User: How can a nanobody grip a helical surface where greasy side chains lie among charged ones? The target is a HEPN domain-containing protein from candidate-phyla bacteria.

Target: MNDTQLKLASISMDLKRVALSYYRNSNATAQTFSKEALKRSNEINIKSLKPYLAKILANLKTILNQKDKLKVAEDALMYSTILQNSVTSSEEKTDL

Starting nanobody: QVQLQESGGGLVQAGGSLRLSCAASGTFDYFILMGWYRQAPGKEREFVAAIDRDGNAIYADSVKGRFTISRDNAKNTVYLQMNSLKPEDTAVYYCAVTAISRFYGSFYEYWGQGTQVTVSS

Predicted starting complex, target first:
Amino acid sequence: MNDTQLKLASISMDLKRVALSYYRNSNATAQTFSKEALKRSNEINIKSLKPYLAKILANLKTILNQKDKLKVAEDALMYSTILQNSVTSSEEKTDL
Amino acid sequence: QVQLQESGGGLVQAGGSLRLSCAASGTFDYFILMGWYRQAPGKEREFVAAIDRDGNAIYADSVKGRFTISRDNAKNTVYLQMNSLKPEDTAVYYCAVTAISRFYGSFYEYWGQGTQVTVSS
């Protein structure tokens, strides 16, 4: 897994934790993972990404700053899932 | 317990159309995310499309403009309308959904068994 894929996987994990934390009313934890996701996304060369992935990263701050935290959770989970599958497909995971 | 039933696959000539359906049944609260992935023989599984509860969709670049994802929340069914099909669209298409469990704050991902789409030239 290359450096960009590692960063995408890390962002995916942070976003899943954002979603879970907001659903559990753990707002401080959600904000911590939101900050980590944004920090990591700023370290990625967007031009190295497929356009749909670049769009996801470009919109990340917008969806994380929404007023409705349940909507934040849903959008974060959607982005997390898409990012995770973009990395696992490239790695050819062994399914058991 | 969620079961997914995919349908609508088959053999079609290039330039043709197919509509995939994936109906969810069983015990569940609601689905946050519904989507489609595909895998051709000898290739990596790839993202096709996903749709949230409000109808906002994201598409892979290779299918944007040709495929349309939609969902019927009352039927817990997601659809993929595939137009202008190309031989490179040949793959097994998998439905995937993310549901909230009755235990609140827990997410569960479910995958269909896949339906074959074959596009002849």
């Amino acid at each position: 897994m290359n450096d960009t894929q590692l960063k995408l996987a890390s962002i995916s994990m942070d976003l899943k934790r954002v979603a879970l934390s907001y659903y559990r009313n753990s707002n401080a934890t959600a904000q911590t993972f939101s900050k980590e996701a944004l920090k990591r996304s700023n370290e990625i060369n967007i031009k190295s990404l497929k356009p749909y992935l670049a769009k996801i990263l470009a919109n990340l701050k917008t969806i994380l700053n929404q007023k409705d935290k349940l909507k934040v959770a849903e959008d974060a989970l959607m982005y997390s899932t898409i990012l995770q599958n973009s990395v696992t497909s490239s790695e050819e995971k062994t399914d058991l | 317990q969620v079961q997914l039933q995919e349908s609508g696959g088959g053999l079609v000539q290039a330039g043709g159309s197919l509509r995939l359906s994936c109906a969810a049944s069983g015990t569940f609260d609601y689905f946050i995310l519904m989507g489609w992935y595909r895998q051709a023989p000898g290739k990596e599984r790839e993202f096709v499309a996903a749709i949230d509860r409000d109808g906002n969709a994201i598409y892979a670049d290779s299918v944007k403009g040709r495929f349309t994802i939609s969902r019927d929340n009352a039927k817990n069914t997601v659809y993929l309308q595939m137009n202008s099909l190309k031989p490179e669209d040949t793959a097994v298409y998998y439905c995937a959904v993310t549901a909230i469990s009755r235990f609140y704050g827990s997410f569960y991902e479910y995958w269909g068994q896949g339906t074959q789409v074959t596009v002849s030239s």

Model: It has to cover nonpolar groups while leaving charges with partners or access to water. All structures and binding outcomes here are computed by a model, with none measured experimentally. Numbering runs sequentially along each chain, without an antibody scheme. Substitutions are always in the binder, and the residues they touch are the target's.

User: The first design changes isoleucine 51 to valine in CDR2 and glycine 105 to histidine in CDR3. Ile51 grazes Met78, and Gly105 hydrogen-bonds to Arg24 through the backbone.

Model: Predicted binding is unchanged, so the starting design stays. His105 keeps that bond and rests against Tyr23 and Arg24, apparently adding little. Val51 still only grazes Met78.

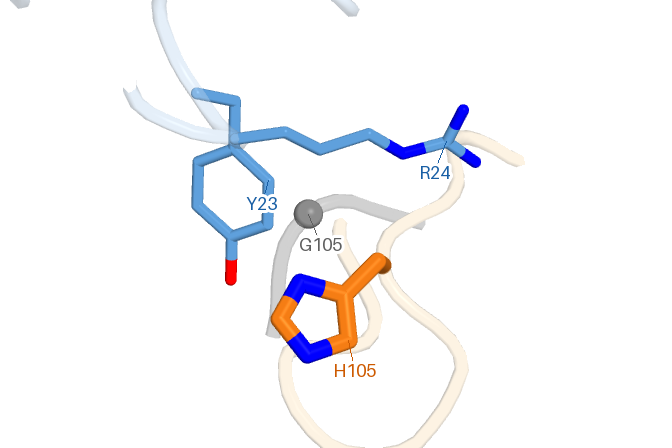
Glycine 105 to histidine near Tyr23 and Arg24, with old side chains gray, new ones orange and target residues blue. Dashes in these pictures mark polar contacts in a single prediction; the discussion ignores those that don't recur across predictions.

User: What about threonine 98 to glutamate and glutamate 109 to tyrosine, in CDR3? Thr98 lies against Leu77, while Glu109 brushes Thr81 and Asn85.

Model: The modelled interface deteriorates sharply, and the pair is dropped. The binder cannot be placed reliably. Burying a charge beside Leu77 could be costly, but either substitution may be responsible.

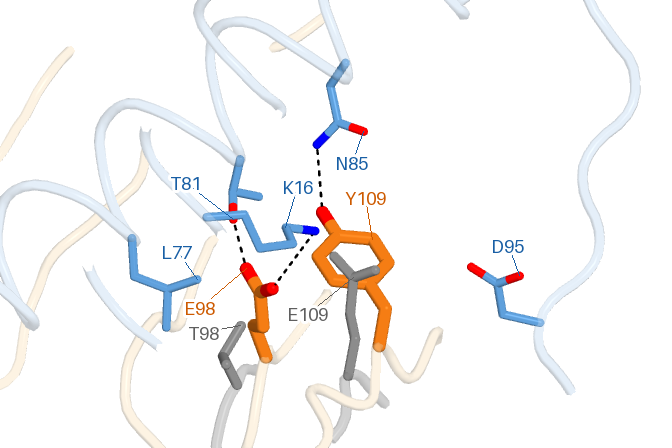
Threonine 98 to glutamate and glutamate 109 to tyrosine, with target Leu77, Thr81 and Asn85.

User: And aspartate 52 to glutamate, arginine 53 to proline and glycine 105 to leucine? In CDR2, Asp52 forms a salt bridge with Lys71 but sits near Asp75, and Arg53 pairs with Glu74. Gly105 bonds to Arg24.

Model: Predicted affinity falls, so these are discarded. The binder docks differently: Glu52 pairs with Arg40 near the acidic Asp14 and Glu36, Leu105 meets Thr88 and Glu92, and Pro53 has no consistent partner. Losing the original salt bridges may unseat CDR2.

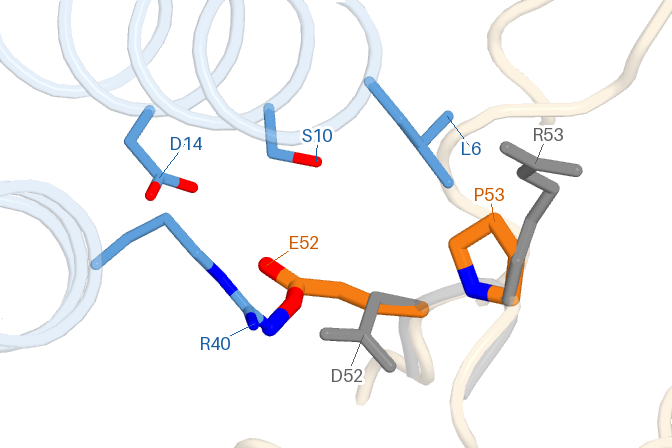
Aspartate 52 to glutamate and arginine 53 to proline, with the earlier binder superimposed, near target Asp14 and Arg40.

User: Suppose tyrosine 30 goes to arginine and aspartate 52 to serine. Tyr30, in CDR1, skims Tyr23 and Glu74, and Asp52 lies between Lys71 and Asp75.

Model: Predicted binding is improved, making this the best design so far. Arg30 skims Glu74, Ser52 lightly touches Asp75 and Met78, and the binder's Glu109 gains a hydrogen bond to Asn85. Less negative charge facing Glu74 and Asp75 plausibly helps, though the two effects cannot be separated.

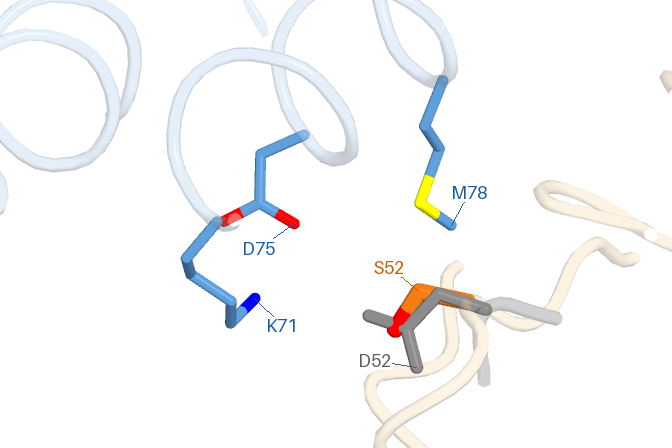
Aspartate 52 to serine, with target Lys71, Asp75 and Met78.

User: What does tyrosine 108 to isoleucine do? This CDR3 residue only just reaches Leu96.

Model: Predicted affinity holds level, and Tyr108 stays. Isoleucine makes no lasting contact, suggesting a peripheral position.

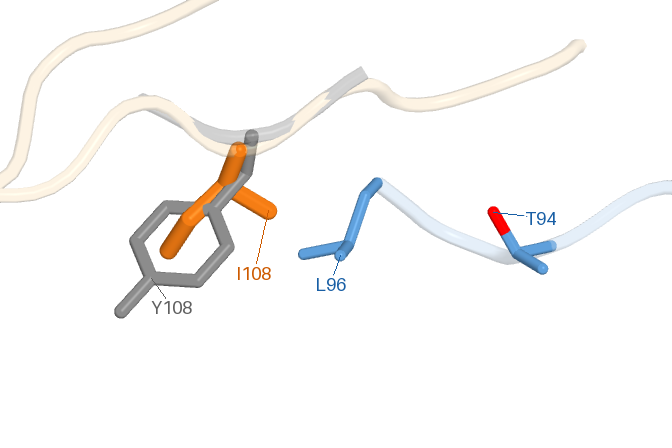
Tyrosine 108 to isoleucine, with target Thr94 and Leu96.

User: Take asparagine 56 to arginine, glycine 105 to arginine and phenylalanine 107 to valine. Asn56 in CDR2 grazes Met78, Gly105 bonds to Arg24, and Phe107 in CDR3 covers Ala19, Leu20, Tyr23 and Leu77.

Model: Together they are expected to enhance affinity, and all three carry forward. Arg56 forms a salt bridge with Asp75, despite nearby Lys71. Val107 fits against Lys16, Leu20 and Leu77, while Arg105 only brushes Leu20 and Arg24. The binder's Ile100 now reaches Leu20, perhaps because valine leaves room, but no substitution earns sole credit.

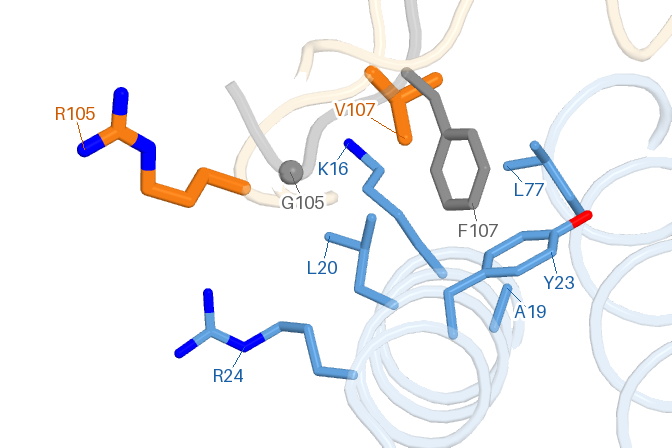
Phenylalanine 107 to valine and glycine 105 to arginine, with target Lys16, Leu20, Tyr23, Arg24 and Leu77.

User: How about arginine 53 to asparagine with threonine 98 to glutamine? Arg53 now has a backbone hydrogen bond with Glu74, and Thr98 touches Leu77.

Model: This is predicted to weaken binding, so both are set aside. Asn53 hardly reaches Glu74, and Gln98 lies against Thr81 instead of Leu77. Either the lost positive charge or the lost nonpolar contact could matter.

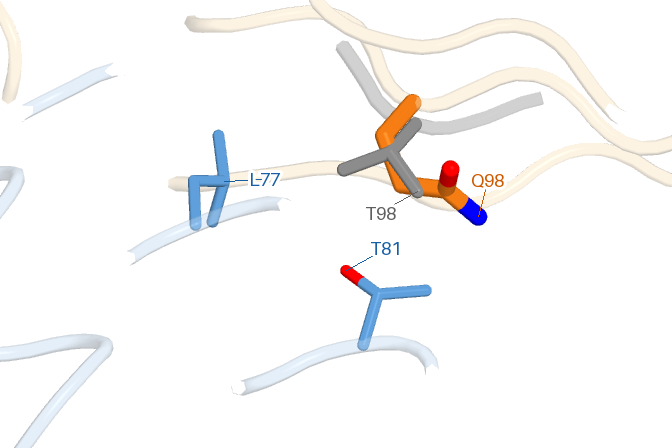
Threonine 98 to glutamine, with target Leu77 and Thr81.

User: And arginine 56 to histidine with tyrosine 104 to isoleucine? Arg56 pairs with Asp75 near Lys71, and Tyr104 in CDR3 leans on Tyr23 and Arg24.

Model: The modelled interface is about as good, and the best design so far stands. His56 loses the salt bridge, but the binder's Arg53 regains one with Glu74, possibly compensating. Ile104 touches Tyr23 and bonds to Arg24 through the backbone.

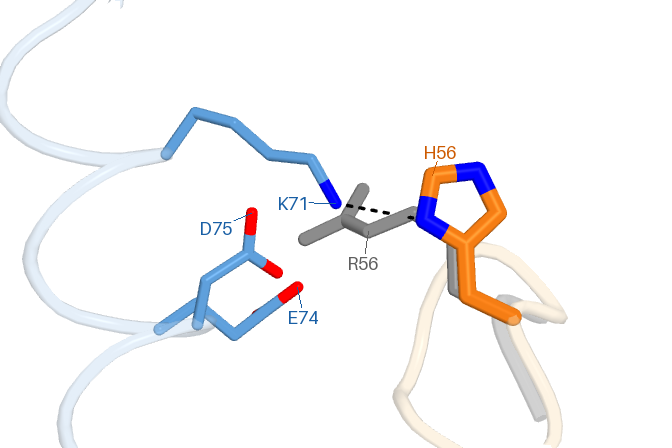
Arginine 56 to histidine, with target Lys71, Glu74 and Asp75.

User: Consider aspartate 54 to glycine, isoleucine 58 to tyrosine and tyrosine 104 to leucine. In CDR2, Asp54 sits near the like-charged Glu74, and Ile58 nestles among the target's Ile56, Met78, Tyr79 and Ile82. Tyr104 contacts Tyr23 and Arg24.

Model: Predicted binding is reduced, and none is kept. Gly54 makes a backbone bond with Glu74, and Leu104 retains both neighbors. Tyr58 bonds to the backbone of the target's Tyr52 but leaves Met78 and Tyr79, so a poorer fit in that hydrophobic patch is a plausible cause.

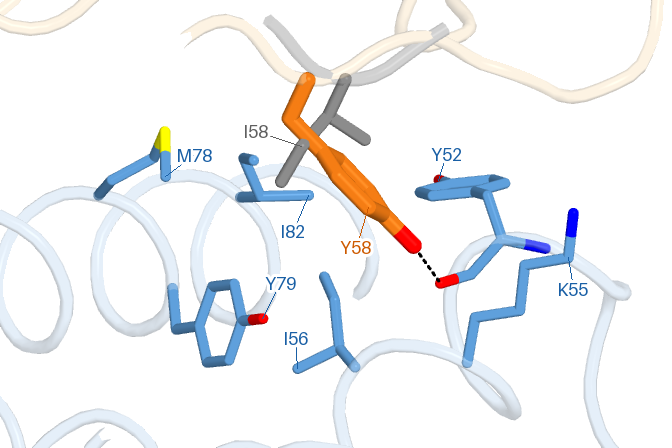
Isoleucine 58 to tyrosine, with target Tyr52, Ile56, Met78, Tyr79 and Ile82.

User: What of arginine 56 to tryptophan and isoleucine 100 to leucine? Arg56 pairs with Asp75, and Ile100 in CDR3 touches Leu20 and Tyr23.

Model: No change in affinity is predicted, so neither is adopted. Trp56 hydrogen-bonds to Asp75 and covers Met78 and Tyr79, which may stand in for the salt bridge. Leu100 keeps only Tyr23.

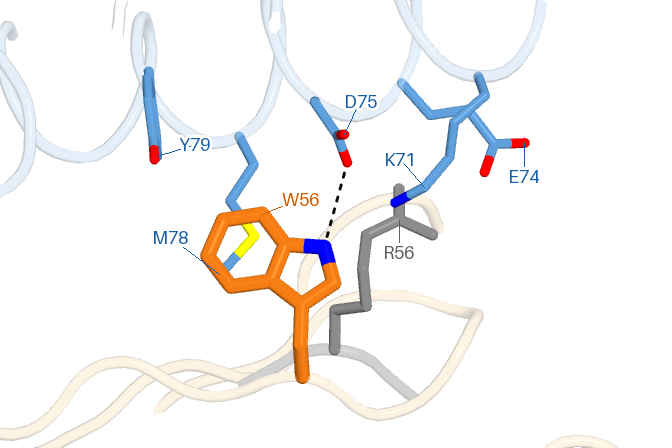
Arginine 56 to tryptophan, with target Asp75, Met78 and Tyr79.

User: Then leucine 33 to serine and valine 107 to threonine? Leu33 in CDR1 presses on Met78 and Thr81, and Val107 on Lys16, Leu20 and Leu77.

Model: Predicted affinity rises, and this becomes the best design so far. Ser33 touches just Met78, while Thr107 keeps valine's neighbors. The binder's Thr98 gains a hydrogen bond to Thr81, perhaps using space that leucine vacates.

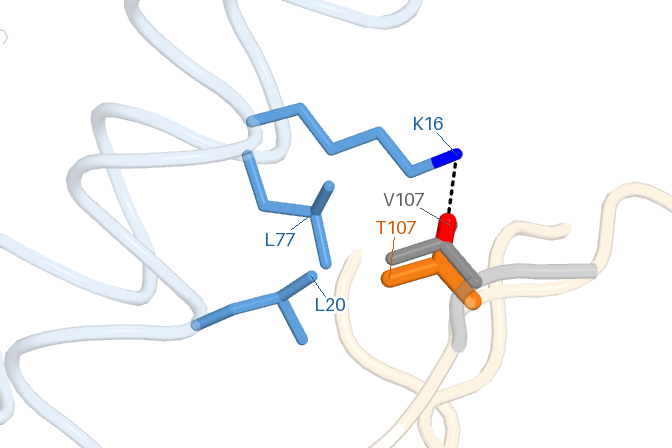
Valine 107 to threonine, with target Lys16, Leu20 and Leu77.

User: What if threonine 107, against those same residues, goes back to valine?

Model: Predicted binding is unchanged, and threonine remains. Valine makes the same packing contacts, so the hydroxyl seems dispensable. That points to Ser33 as the source of the preceding gain.

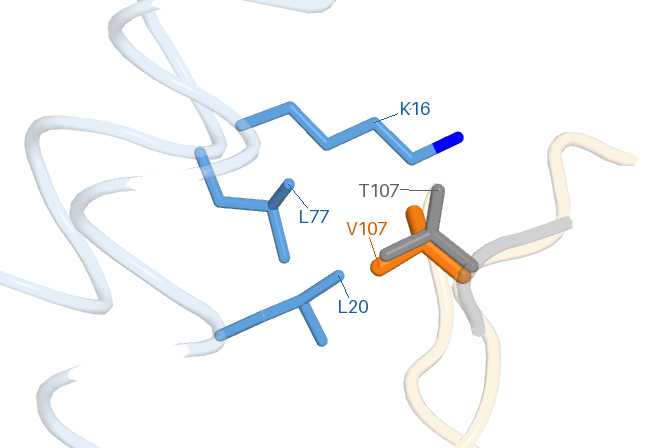
Threonine 107 to valine, with target Lys16, Leu20 and Leu77.

User: How do isoleucine 32 to glycine, serine 52 to tyrosine and arginine 53 to phenylalanine fare? Ile32 in CDR1 contacts Glu74 and Leu77, Ser52 contacts Met78, and Arg53 lies along Glu74.

Model: They are expected to reduce affinity greatly and are dropped. No dependable binding arrangement emerges. Stripping a side chain from Leu77 while crowding the acidic patch with rings may explain it.

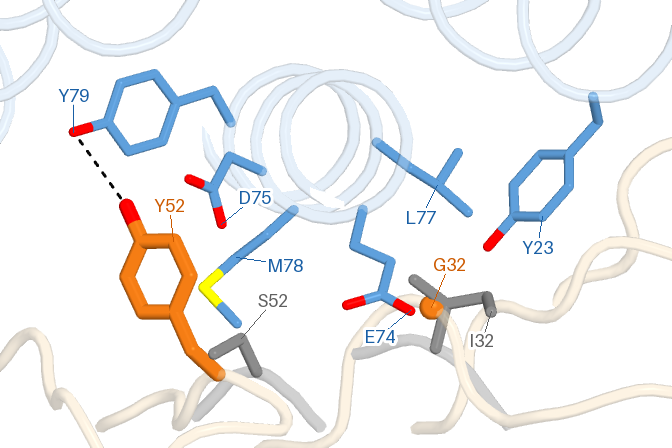
Serine 52 to tyrosine and isoleucine 32 to glycine, with target Glu74, Asp75, Leu77 and Met78.

User: And arginine 30 to phenylalanine, serine 52 to methionine and arginine 56 to tyrosine? The arginines now pair with Glu74 and Asp75 respectively, and Ser52 touches Met78.

Model: Predicted affinity falls steeply, so the best design so far is retained. Met52 lies against Asp75, Met78 and Tyr79, but neither new ring finds a stable partner. Removing both salt bridges while adding bulk beside Asp75 probably costs too much.

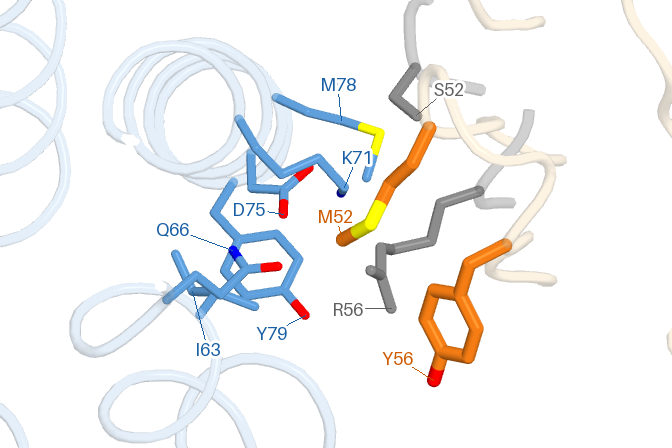
Serine 52 to methionine and arginine 56 to tyrosine, with target Asp75, Met78 and Tyr79.

User: What about isoleucine 32 to asparagine alone, where it meets Glu74 and Leu77?

Model: The modelled interface neither improves nor deteriorates, and Ile32 stays. Asn32 still touches Leu77 and hydrogen-bonds to the Glu74 backbone, so a similarly sized polar residue appears adequate.

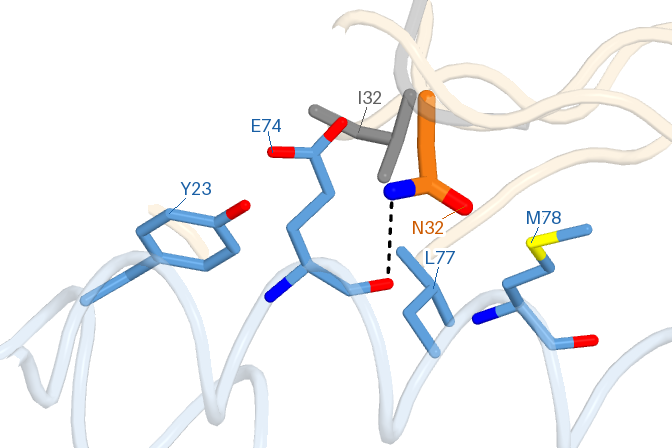
Isoleucine 32 to asparagine, with target Glu74 and Leu77.

User: And isoleucine 100 to tryptophan, against Leu20 and Tyr23?

Model: Affinity is expected to stay similar, so Ile100 is kept. Trp100 covers the same pair, but the binder's Tyr104 loses Tyr23 and Arg24 while its Arg105 gains Arg24. The extra bulk seems merely to redistribute contacts.

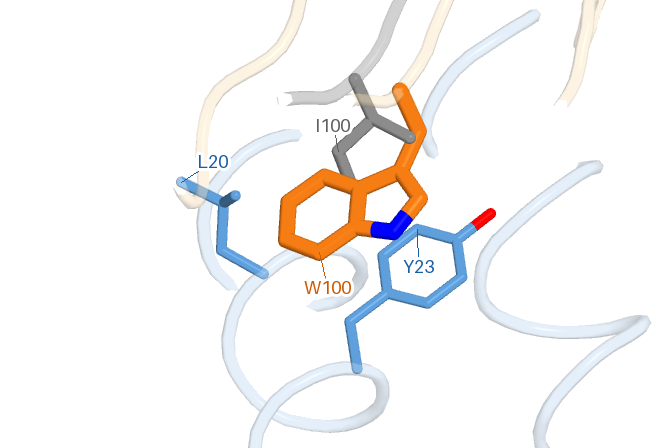
Isoleucine 100 to tryptophan, with target Leu20 and Tyr23.

User: Suppose serine 52 goes to tyrosine, arginine 53 to tyrosine and tyrosine 59 to methionine, all in CDR2. They touch Met78, Glu74 and, faintly, the target's Tyr52, respectively.

Model: The modelled interface deteriorates, and all are discarded. The binder's new Tyr52 lies against Asp75 and Met78, Tyr53 loses hold of Glu74, and Met59 remains marginal. Bulk at 52 and loss of Arg53 are again the suspects.

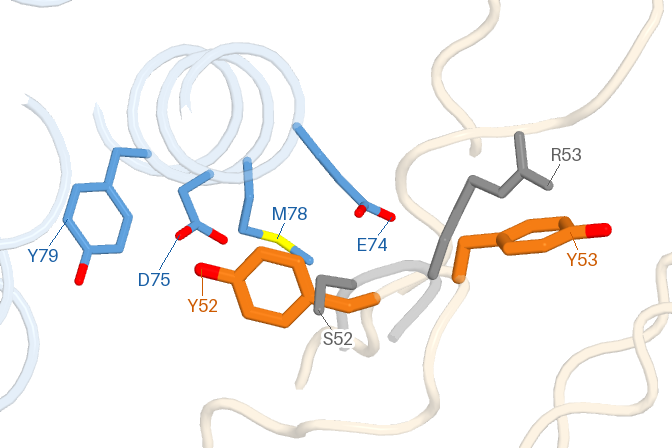
Serine 52 to tyrosine and arginine 53 to tyrosine, with target Glu74, Asp75 and Met78.

User: What does aspartate 54 to serine do? Asp54 now pairs with Lys71 but sits close to Asp75.

Model: It is predicted to strengthen binding, and it is kept. Ser54 hydrogen-bonds to Asp75 and, through the backbone, to Glu74. The binder's Ser52 also bonds to Asp75, and its Arg56 settles against Ile63. Trading repulsion for hydrogen bonds apparently outweighs the lost salt bridge.

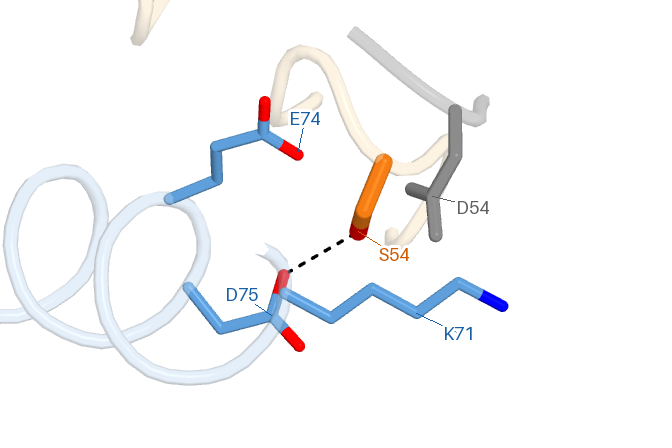
Aspartate 54 to serine, with target Lys71, Glu74 and Asp75.

User: Which design is best overall?

Model: That one, with far better predicted binding than the start and a confidently modelled interface. Its substitutions leave Arg30, Ser33, Ser52, Ser54, Arg56, Arg105 and Thr107.

Final nanobody: QVQLQESGGGLVQAGGSLRLSCAASGTFDRFISMGWYRQAPGKEREFVAAISRSGRAIYADSVKGRFTISRDNAKNTVYLQMNSLKPEDTAVYYCAVTAISRFYRSTYEYWGQGTQVTVSS

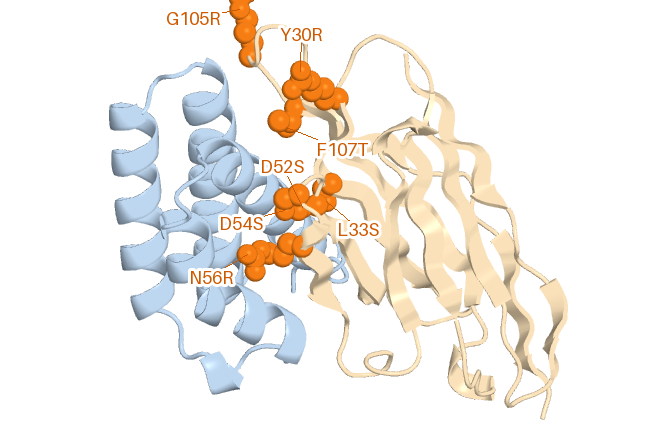
The final complex, with the target pale blue, the binder pale orange and side chains that differ from the start as orange spheres.

User: What does this target want from a binder?

Model: Around the target's Glu74 and Asp75, the predictions favor serines at binder positions 52 and 54 and arginine at 53. Arginine suits 56, though histidine and tryptophan appear tolerated. They also favor a small residue at 33 over Met78, Thr98 between Leu77 and Thr81, and Ile58 against the target's Ile56 and Met78. Position 107 takes valine or threonine against Lys16, Leu20 and Leu77, while 100 accepts various hydrophobic residues facing Tyr23. In the framework, Phe47 covers the target's Tyr52 and Ile82, and Tyr37 bonds to Asn85, though neither is varied.

The predictions argue against an acid at 54 and probably at 52. Bulk at 52, loss of Arg53, longer polar side chains at 98 and tyrosine at 58 also look best avoided, with less certainty because each appears only alongside other substitutions.